Designing a small binder for a DUF4351 protein

How can a small protein cover greasy side chains without stranding the charged ones beside them? That is the problem posed by this site on a DUF4351 domain-containing protein from Moorena, a mostly helical surface where valine and isoleucine lie among glutamate, lysine and arginine. Burying hydrocarbon usually pays, but a buried charge needs a partner.

The target sequence is: MPYVTSIERLARKEGIEEGILQNSRETLLEVLQVRFEDLPRELVDKINQIESVSVLKTLHRQGITIASLKEFQGWLDQLLSVEENRKLH

The starting binder, a 68-residue miniprotein, is: SPEEELSEEERKELYRVAKRIIERAYETGDPEEGLRELKRYGRERGIEESPNYQAQLNMFYILFFLPQ

Here is the predicted structure of the unmutated complex.
Amino acid sequence: MPYVTSIERLARKEGIEEGILQNSRETLLEVLQVRFEDLPRELVDKINQIESVSVLKTLHRQGITIASLKEFQGWLDQLLSVEENRKLH
Amino acid sequence: SPEEELSEEERKELYRVAKRIIERAYETGDPEEGLRELKRYGRERGIEESPNYQAQLNMFYILFFLPQ
């Protein structure tokens, strides 16, 4: 019976979560591109640095409904500020 | 893949359809029906391999089936 070490199991779990994060970022960028066409480089960079699936899920909901790219960027900055405070506490 | 990308017009139509399906899923509380409908749309248009379609399908999954 083959044994799988605890380190190998952690790497597999981490790889799955990283795949979800990357797919979530790419999905959000596609939606925003369809709605707003040219995305500022800073916005793209911020989205690509998000490490929280929960944050990305909230942004997807906003990406469907929000009226303007400027408004979306405001929500993004607000949400990122809240997430940073949670990490510090 | 790049060769399976939809035109701008096709991407906008896909987005409108996906948005309607998402909104209905929220209203009815039945996201599994919404998923079936979005899969049917992709099949009927022959776009299942398009990264644009896959992104919309992924968005539906993220909104309704990914844990918080």

Every structure and outcome here is a computer's prediction of the interface, and none comes from the bench. Each variant is made from the best design so far, the current lead, and compared with it.

The binder's Arg11, on its first helix, forms a salt bridge with the target's Glu30 and rests against Val34. What happens on mutating Arg11 to Asn? The variant ranks far lower, and no reliable bound arrangement emerges. Short, neutral asparagine probably cannot replace arginine's reach and charge.

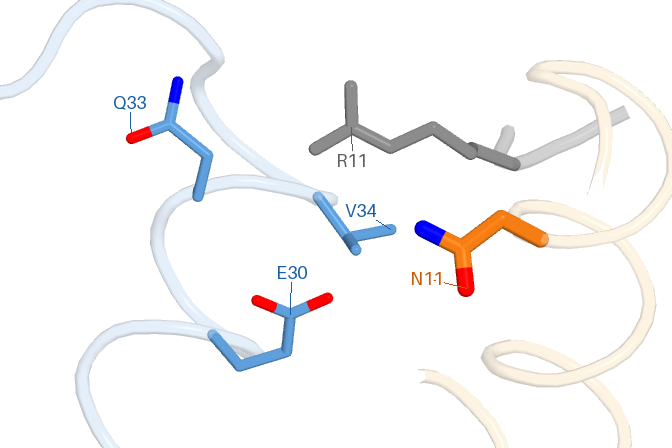
Arg11 to Asn near Glu30, Gln33 and Val34, with the old side chain gray, the new one orange and the target's residues blue. Only one of the repeated predictions is pictured each time, with dashes for its possible hydrogen bonds; a bond that most other predictions lack is treated as absent in the text.

On the same helix, Lys19 leans on the target's Ile64. How does Lys19 to Leu fare? It ranks about level, and the lead stays. Leucine makes no lasting contact, and the binder's Tyr15 and Ile22 also lose their links to Ile64. These losses do not explain the unchanged standing.

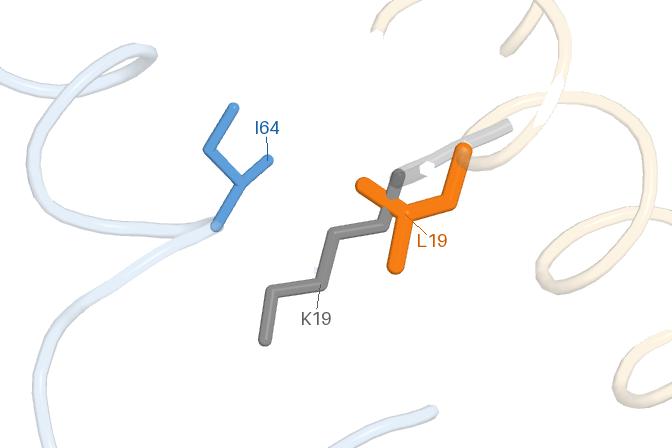
Lys19 to Leu beside the target's Ile64.

What about Lys19 to Gln at that same contact with Ile64? The calculation disfavors it and finds no convincing placement. Since leucine is tolerated, lost charge alone is an unlikely cause; glutamine's polar amide may suit this greasy neighborhood less well.

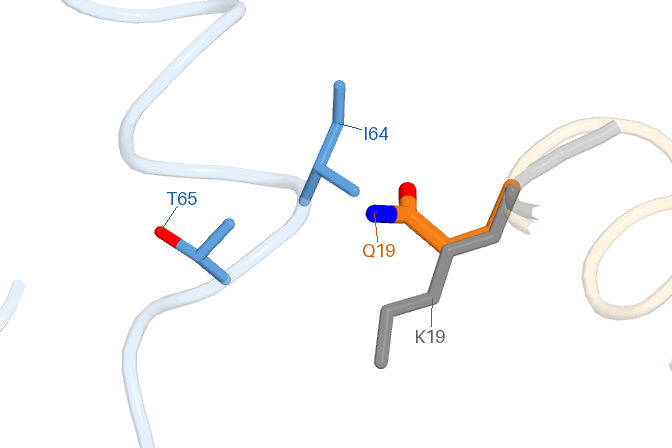
Lys19 to Gln, overlaid on the earlier design's pose, near the target's Ile64 and Thr65.

On the binder's third helix, Leu63 packs against the target's His60. What does Leu63 to Thr do? It is predicted to improve binding greatly and becomes the current lead. Threonine only grazes Lys57 and His60, but the binder shifts: its Tyr15 reaches Val31 and its Ala55 gains backbone hydrogen bonds with Asn23 and Thr27, while Tyr26 loses a hydrogen bond to Arg61. The smaller side chain may let the helices settle differently.

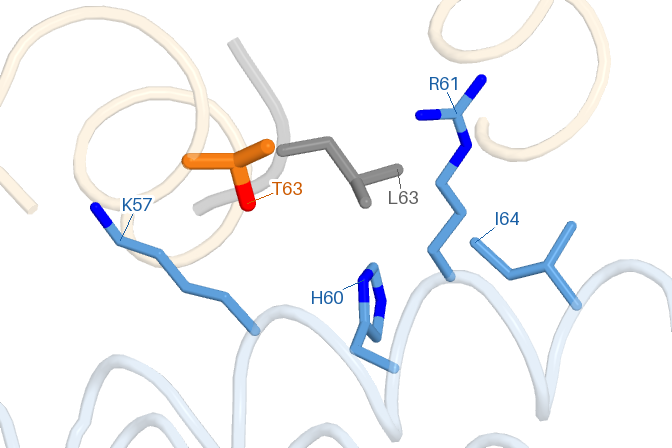
Leu63 to Thr among the target's Lys57, His60, Arg61 and Ile64.

Besides those bonds at Ala55, the lead has Ile62 against the target's Ile20 and Asn23, with a backbone hydrogen bond to Lys57. How do Ala55 to Thr and Ile62 to Leu do together? The pair scores far below the lead, with no dependable pose. Added bulk or altered branching could spoil the fit, but neither mutation can be singled out.

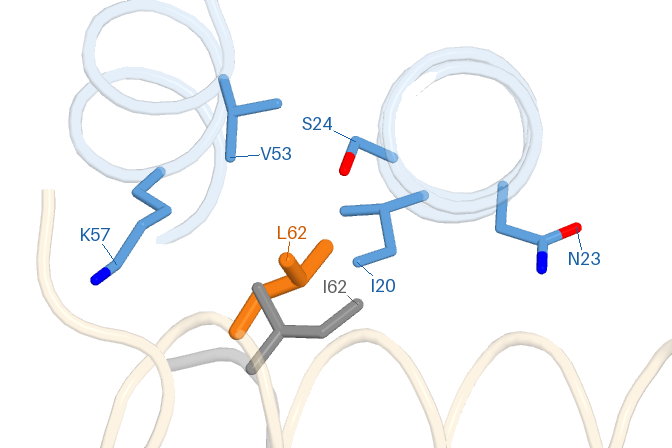
Ile62 to Leu near the target's Ile20, Asn23, Ser24, Val53 and Lys57.

The binder's Asn58 touches and hydrogen-bonds to the target's Asn23. What follows from Asn58 to Tyr? Predicted binding is greatly impaired, and the binder's placement becomes uncertain. A large ring may be a poor substitute for a compact amide here.

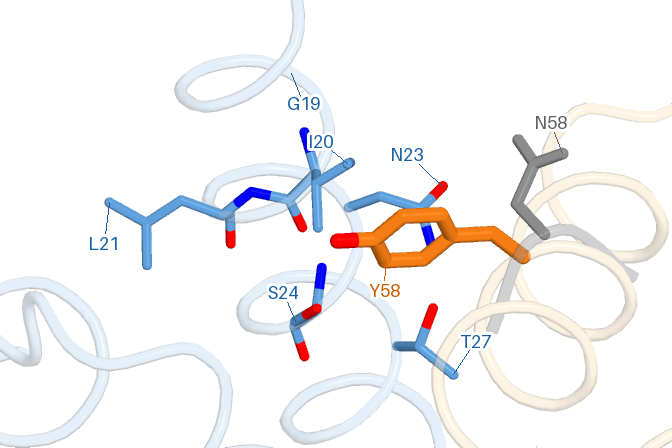
Asn58 to Tyr, overlaid on the earlier design's pose, near the target's Ile20, Asn23, Ser24 and Thr27.

Lys19 still lies against the target's Ile64. How does Lys19 to Phe compare? It is strongly disfavored by the calculation. The ring packs on Val31 and Val34 instead, and the binder's Arg11 loses both Glu30 and Val34. Unlike leucine, it seems to win a greasy contact by disturbing the register of the helix.

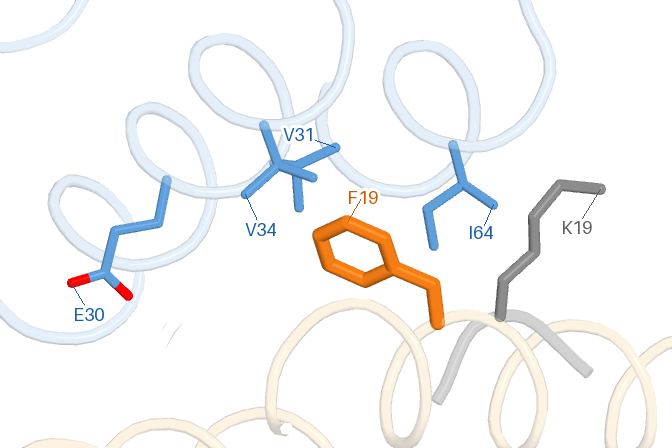
Lys19 to Phe with the target's Glu30, Val31, Val34 and Ile64.

In the binder's tail, Pro67 just brushes the target's Lys57. Does Pro67 to Leu matter? The variant ranks far lower and lacks a trustworthy pose. So faint a contact cannot explain this, though proline's rigidity may help position neighboring Leu66.

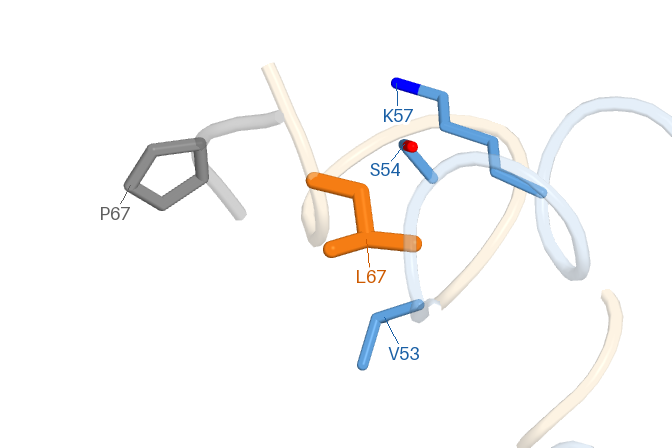
Pro67 to Leu near the target's Val53, Ser54 and Lys57.

Gln56, on the third helix, scarcely meets the target's Thr27 and Val31. What comes of Gln56 to Phe? The calculation favors it, and it takes over as lead. The ring covers Val31, Val34 and Ile64, plausibly filling a hydrophobic patch that glutamine left underused. The binder shifts again, with Arg11 trading Glu30 for Glu37 and Tyr15 moving from the valines onto Ile64.

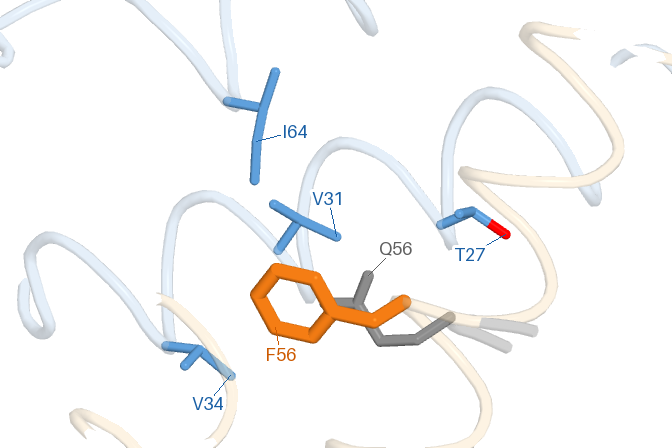
Gln56 to Phe among the target's Thr27, Val31, Val34 and Ile64.

Now the binder's loop residue Glu48 skims the target's Tyr3, while Asn58 hydrogen-bonds to Thr5 and Ser6 and contacts Ile7 and Thr27. What if Glu48 to Val is combined with Asn58 to Leu? The result scores far below the lead. Valine finds no stable partner, and leucine lies on Asn23 without those hydrogen bonds. Their loss is a plausible cost, though either mutation could be responsible.

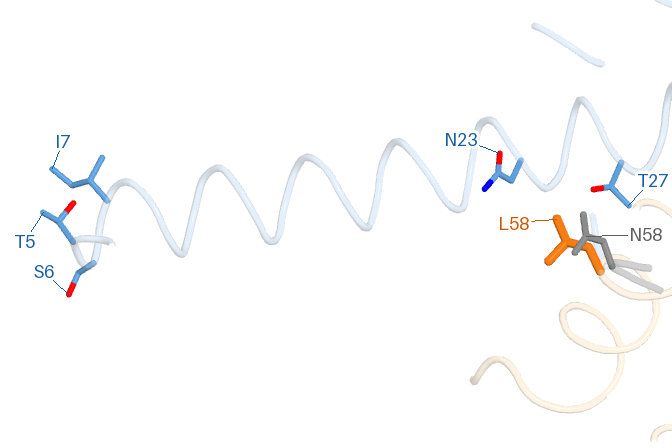
Asn58 to Leu with the target's Thr5, Ser6, Ile7, Asn23 and Thr27.

The binder's Tyr26 rests on the target's Arg61, and Pro51 lightly touches Glu30. How do Tyr26 to Phe and Pro51 to Lys fare together? They rank higher, and both are carried forward. Phenylalanine keeps the Arg61 contact, while lysine packs on Glu30. The hydroxyl may be dispensable, and a positive charge may suit the glutamate, but the credit cannot be divided.

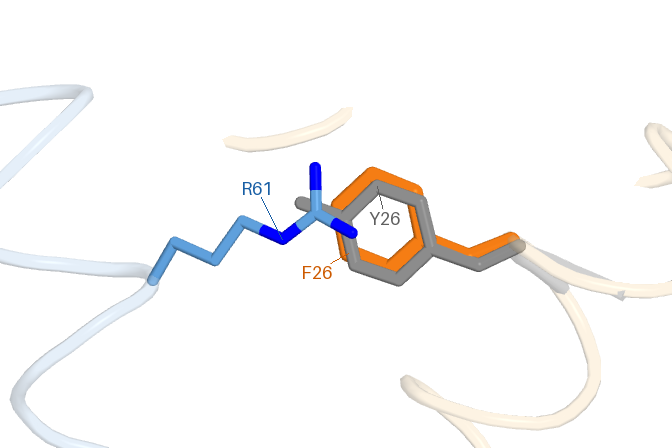
Tyr26 to Phe beside the target's Arg61.

The binder's Tyr15 packs on the target's Arg35 and Ile64, hydrogen-bonding to the former and to the backbone of the latter. With Phe26 lying on Arg61, what do Tyr15 to His and Phe26 to Tyr bring? The pair is predicted to impair binding sharply. Both new residues keep the old contacts, so these explain neither the drop nor which mutation causes it.

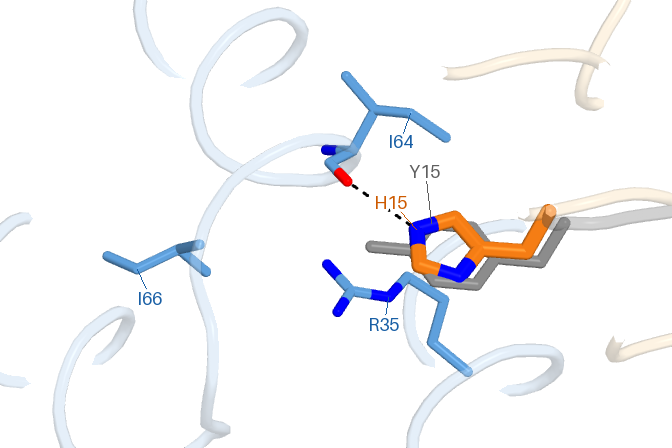
Tyr15 to His near the target's Arg35, Ile64 and Ile66.

Ile22, on the first helix, also presses on the target's Ile64. What is the effect of Ile22 to Gly? It ranks far lower. Glycine holds no contact, the binder's Tyr15 and Phe56 leave Ile64, and Arg11 loses its salt bridge. Ile22 probably supports the whole cluster, and flexible glycine may also loosen the helix.

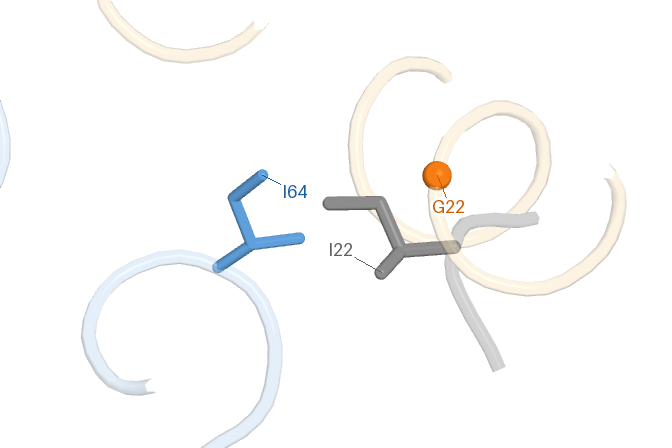
Ile22 to Gly beside the target's Ile64.

Arg11 now lies on the target's Val34 and pairs with Glu37. How does Arg11 to Val do? The calculation strongly disfavors it. Valine keeps the Val34 contact but cannot bridge to Glu37, and a new salt bridge from the binder's Lys51 to Glu30 does not compensate. As with asparagine, length and positive charge appear to be what is missing.

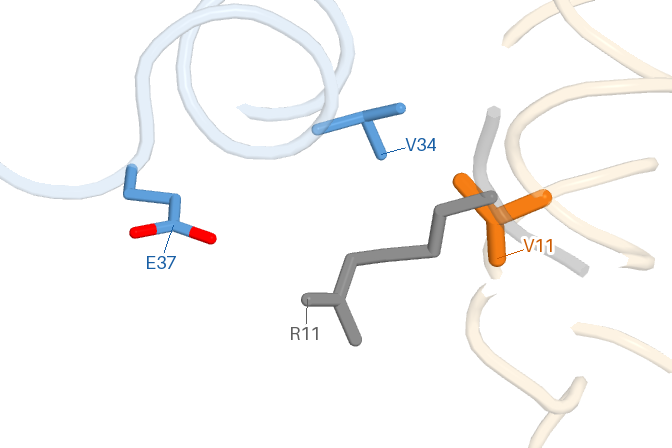
Arg11 to Val with the target's Val34 and Glu37.

In the current lead, Asn58 contacts and hydrogen-bonds to the target's Thr27. What about Asn58 to Phe? It scores below the lead. The ring still touches Thr27 but offers no hydrogen bond, a likely part of the cost.

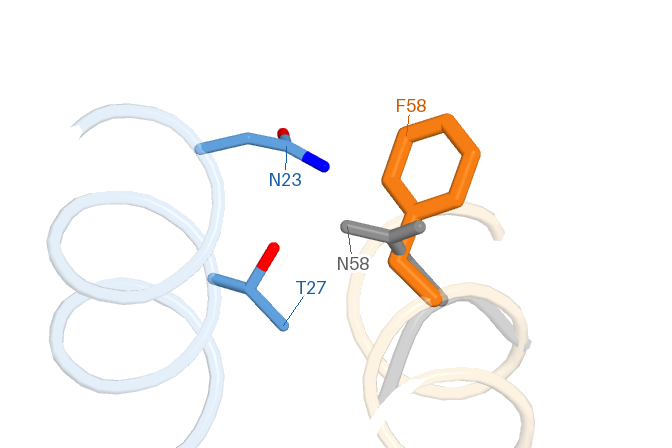
Asn58 to Phe near the target's Asn23 and Thr27.

Starting from that same bond to Thr27, where does Asn58 to Tyr land in this lead? It ranks far lower. Tyrosine packs on the target's Ile7 and Thr27, but its hydroxyl makes no replacement bond. All the substitutions here suggest that a compact polar group fits better than extra hydrocarbon.

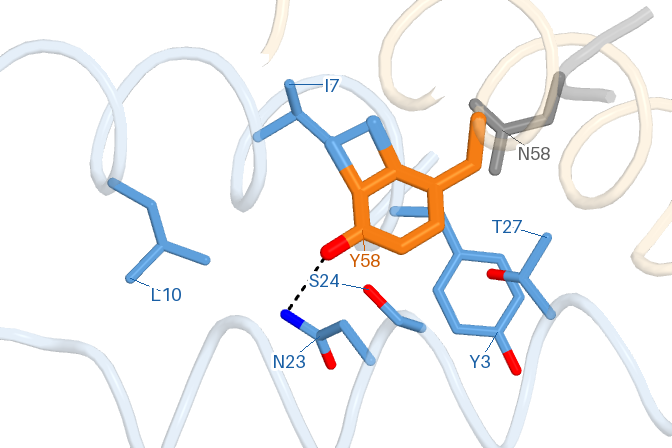
Asn58 to Tyr among the target's Tyr3, Ile7, Asn23 and Thr27.

Tyr15 still holds the target's Arg35 and Ile64, and Ala55 now sits against Glu30. What happens with Tyr15 to Leu plus Ala55 to Glu? Predicted binding is badly impaired, and no credible pose is found. Leucine cannot make tyrosine's side-chain hydrogen bonds, and glutamate would face a like charge, so either or both may be at fault.

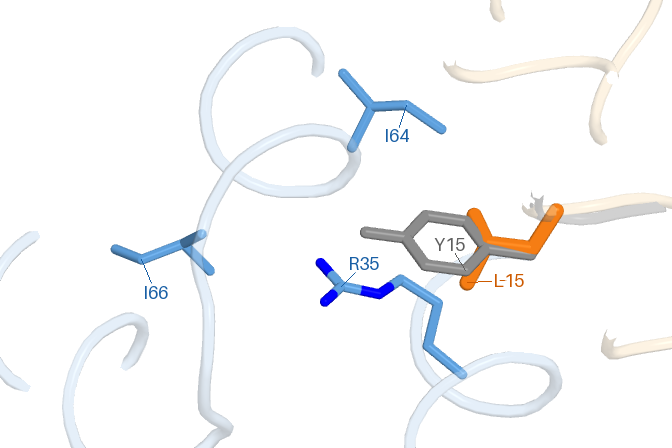
Tyr15 to Leu, overlaid on the earlier design's pose, near the target's Arg35, Ile64 and Ile66.

At that same contact with Glu30, how does Ala55 to Thr fare alone? It is disfavored by the calculation. Threonine hydrogen-bonds to Glu30 and reaches Thr27, but the binder's Arg11 loses Glu37, Lys51 leaves Glu30 and Asn52 leaves Val34. Even modest bulk here seems to unsettle other contacts.

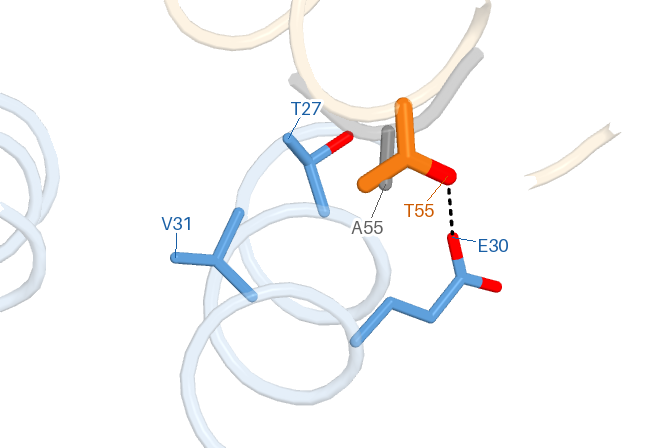
Ala55 to Thr near the target's Thr27, Glu30 and Val31.

The best design overall carries Leu63 to Thr, Gln56 to Phe, Tyr26 to Phe and Pro51 to Lys. It ranks far above the start, and its interface is predicted with confidence.

Its sequence is: SPEEELSEEERKELYRVAKRIIERAFETGDPEEGLRELKRYGRERGIEESKNYQAFLNMFYITFFLPQ

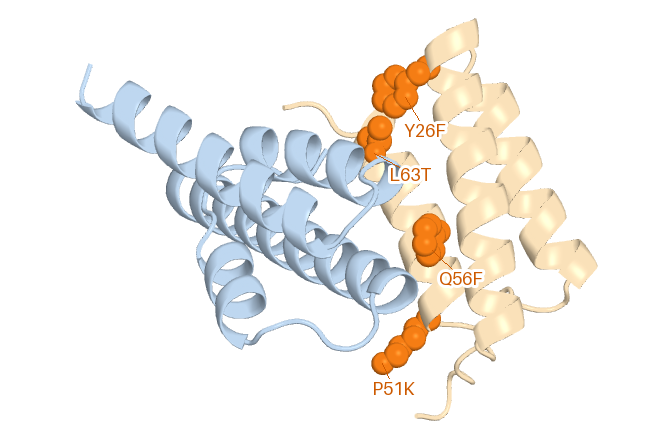
The whole final complex, with the target pale blue, the binder pale orange and the side chains that differ from the start as orange spheres.

So what does this target want? The predictions favor hydrophobic cover for its Val31, Val34 and Ile64, supplied by the binder's Phe56, Ile22 and Met59, with Ile62 and Leu66 continuing the contact toward Ile20 and Val53. Around this core they favor a long positive side chain at binder position 11, a compact hydrogen-bonding one at 58, alanine at 55, threonine over leucine at 63, and proline at 67. Tyr15 against the target's Arg35, Phe26 against Arg61 and Lys51 beside Glu30 belong to the preferred design, though none is tested alone. The calculations argue against rings at binder positions 19 and 58, glutamine at 19, glycine at 22, short neutral residues at 11 and added bulk at 55.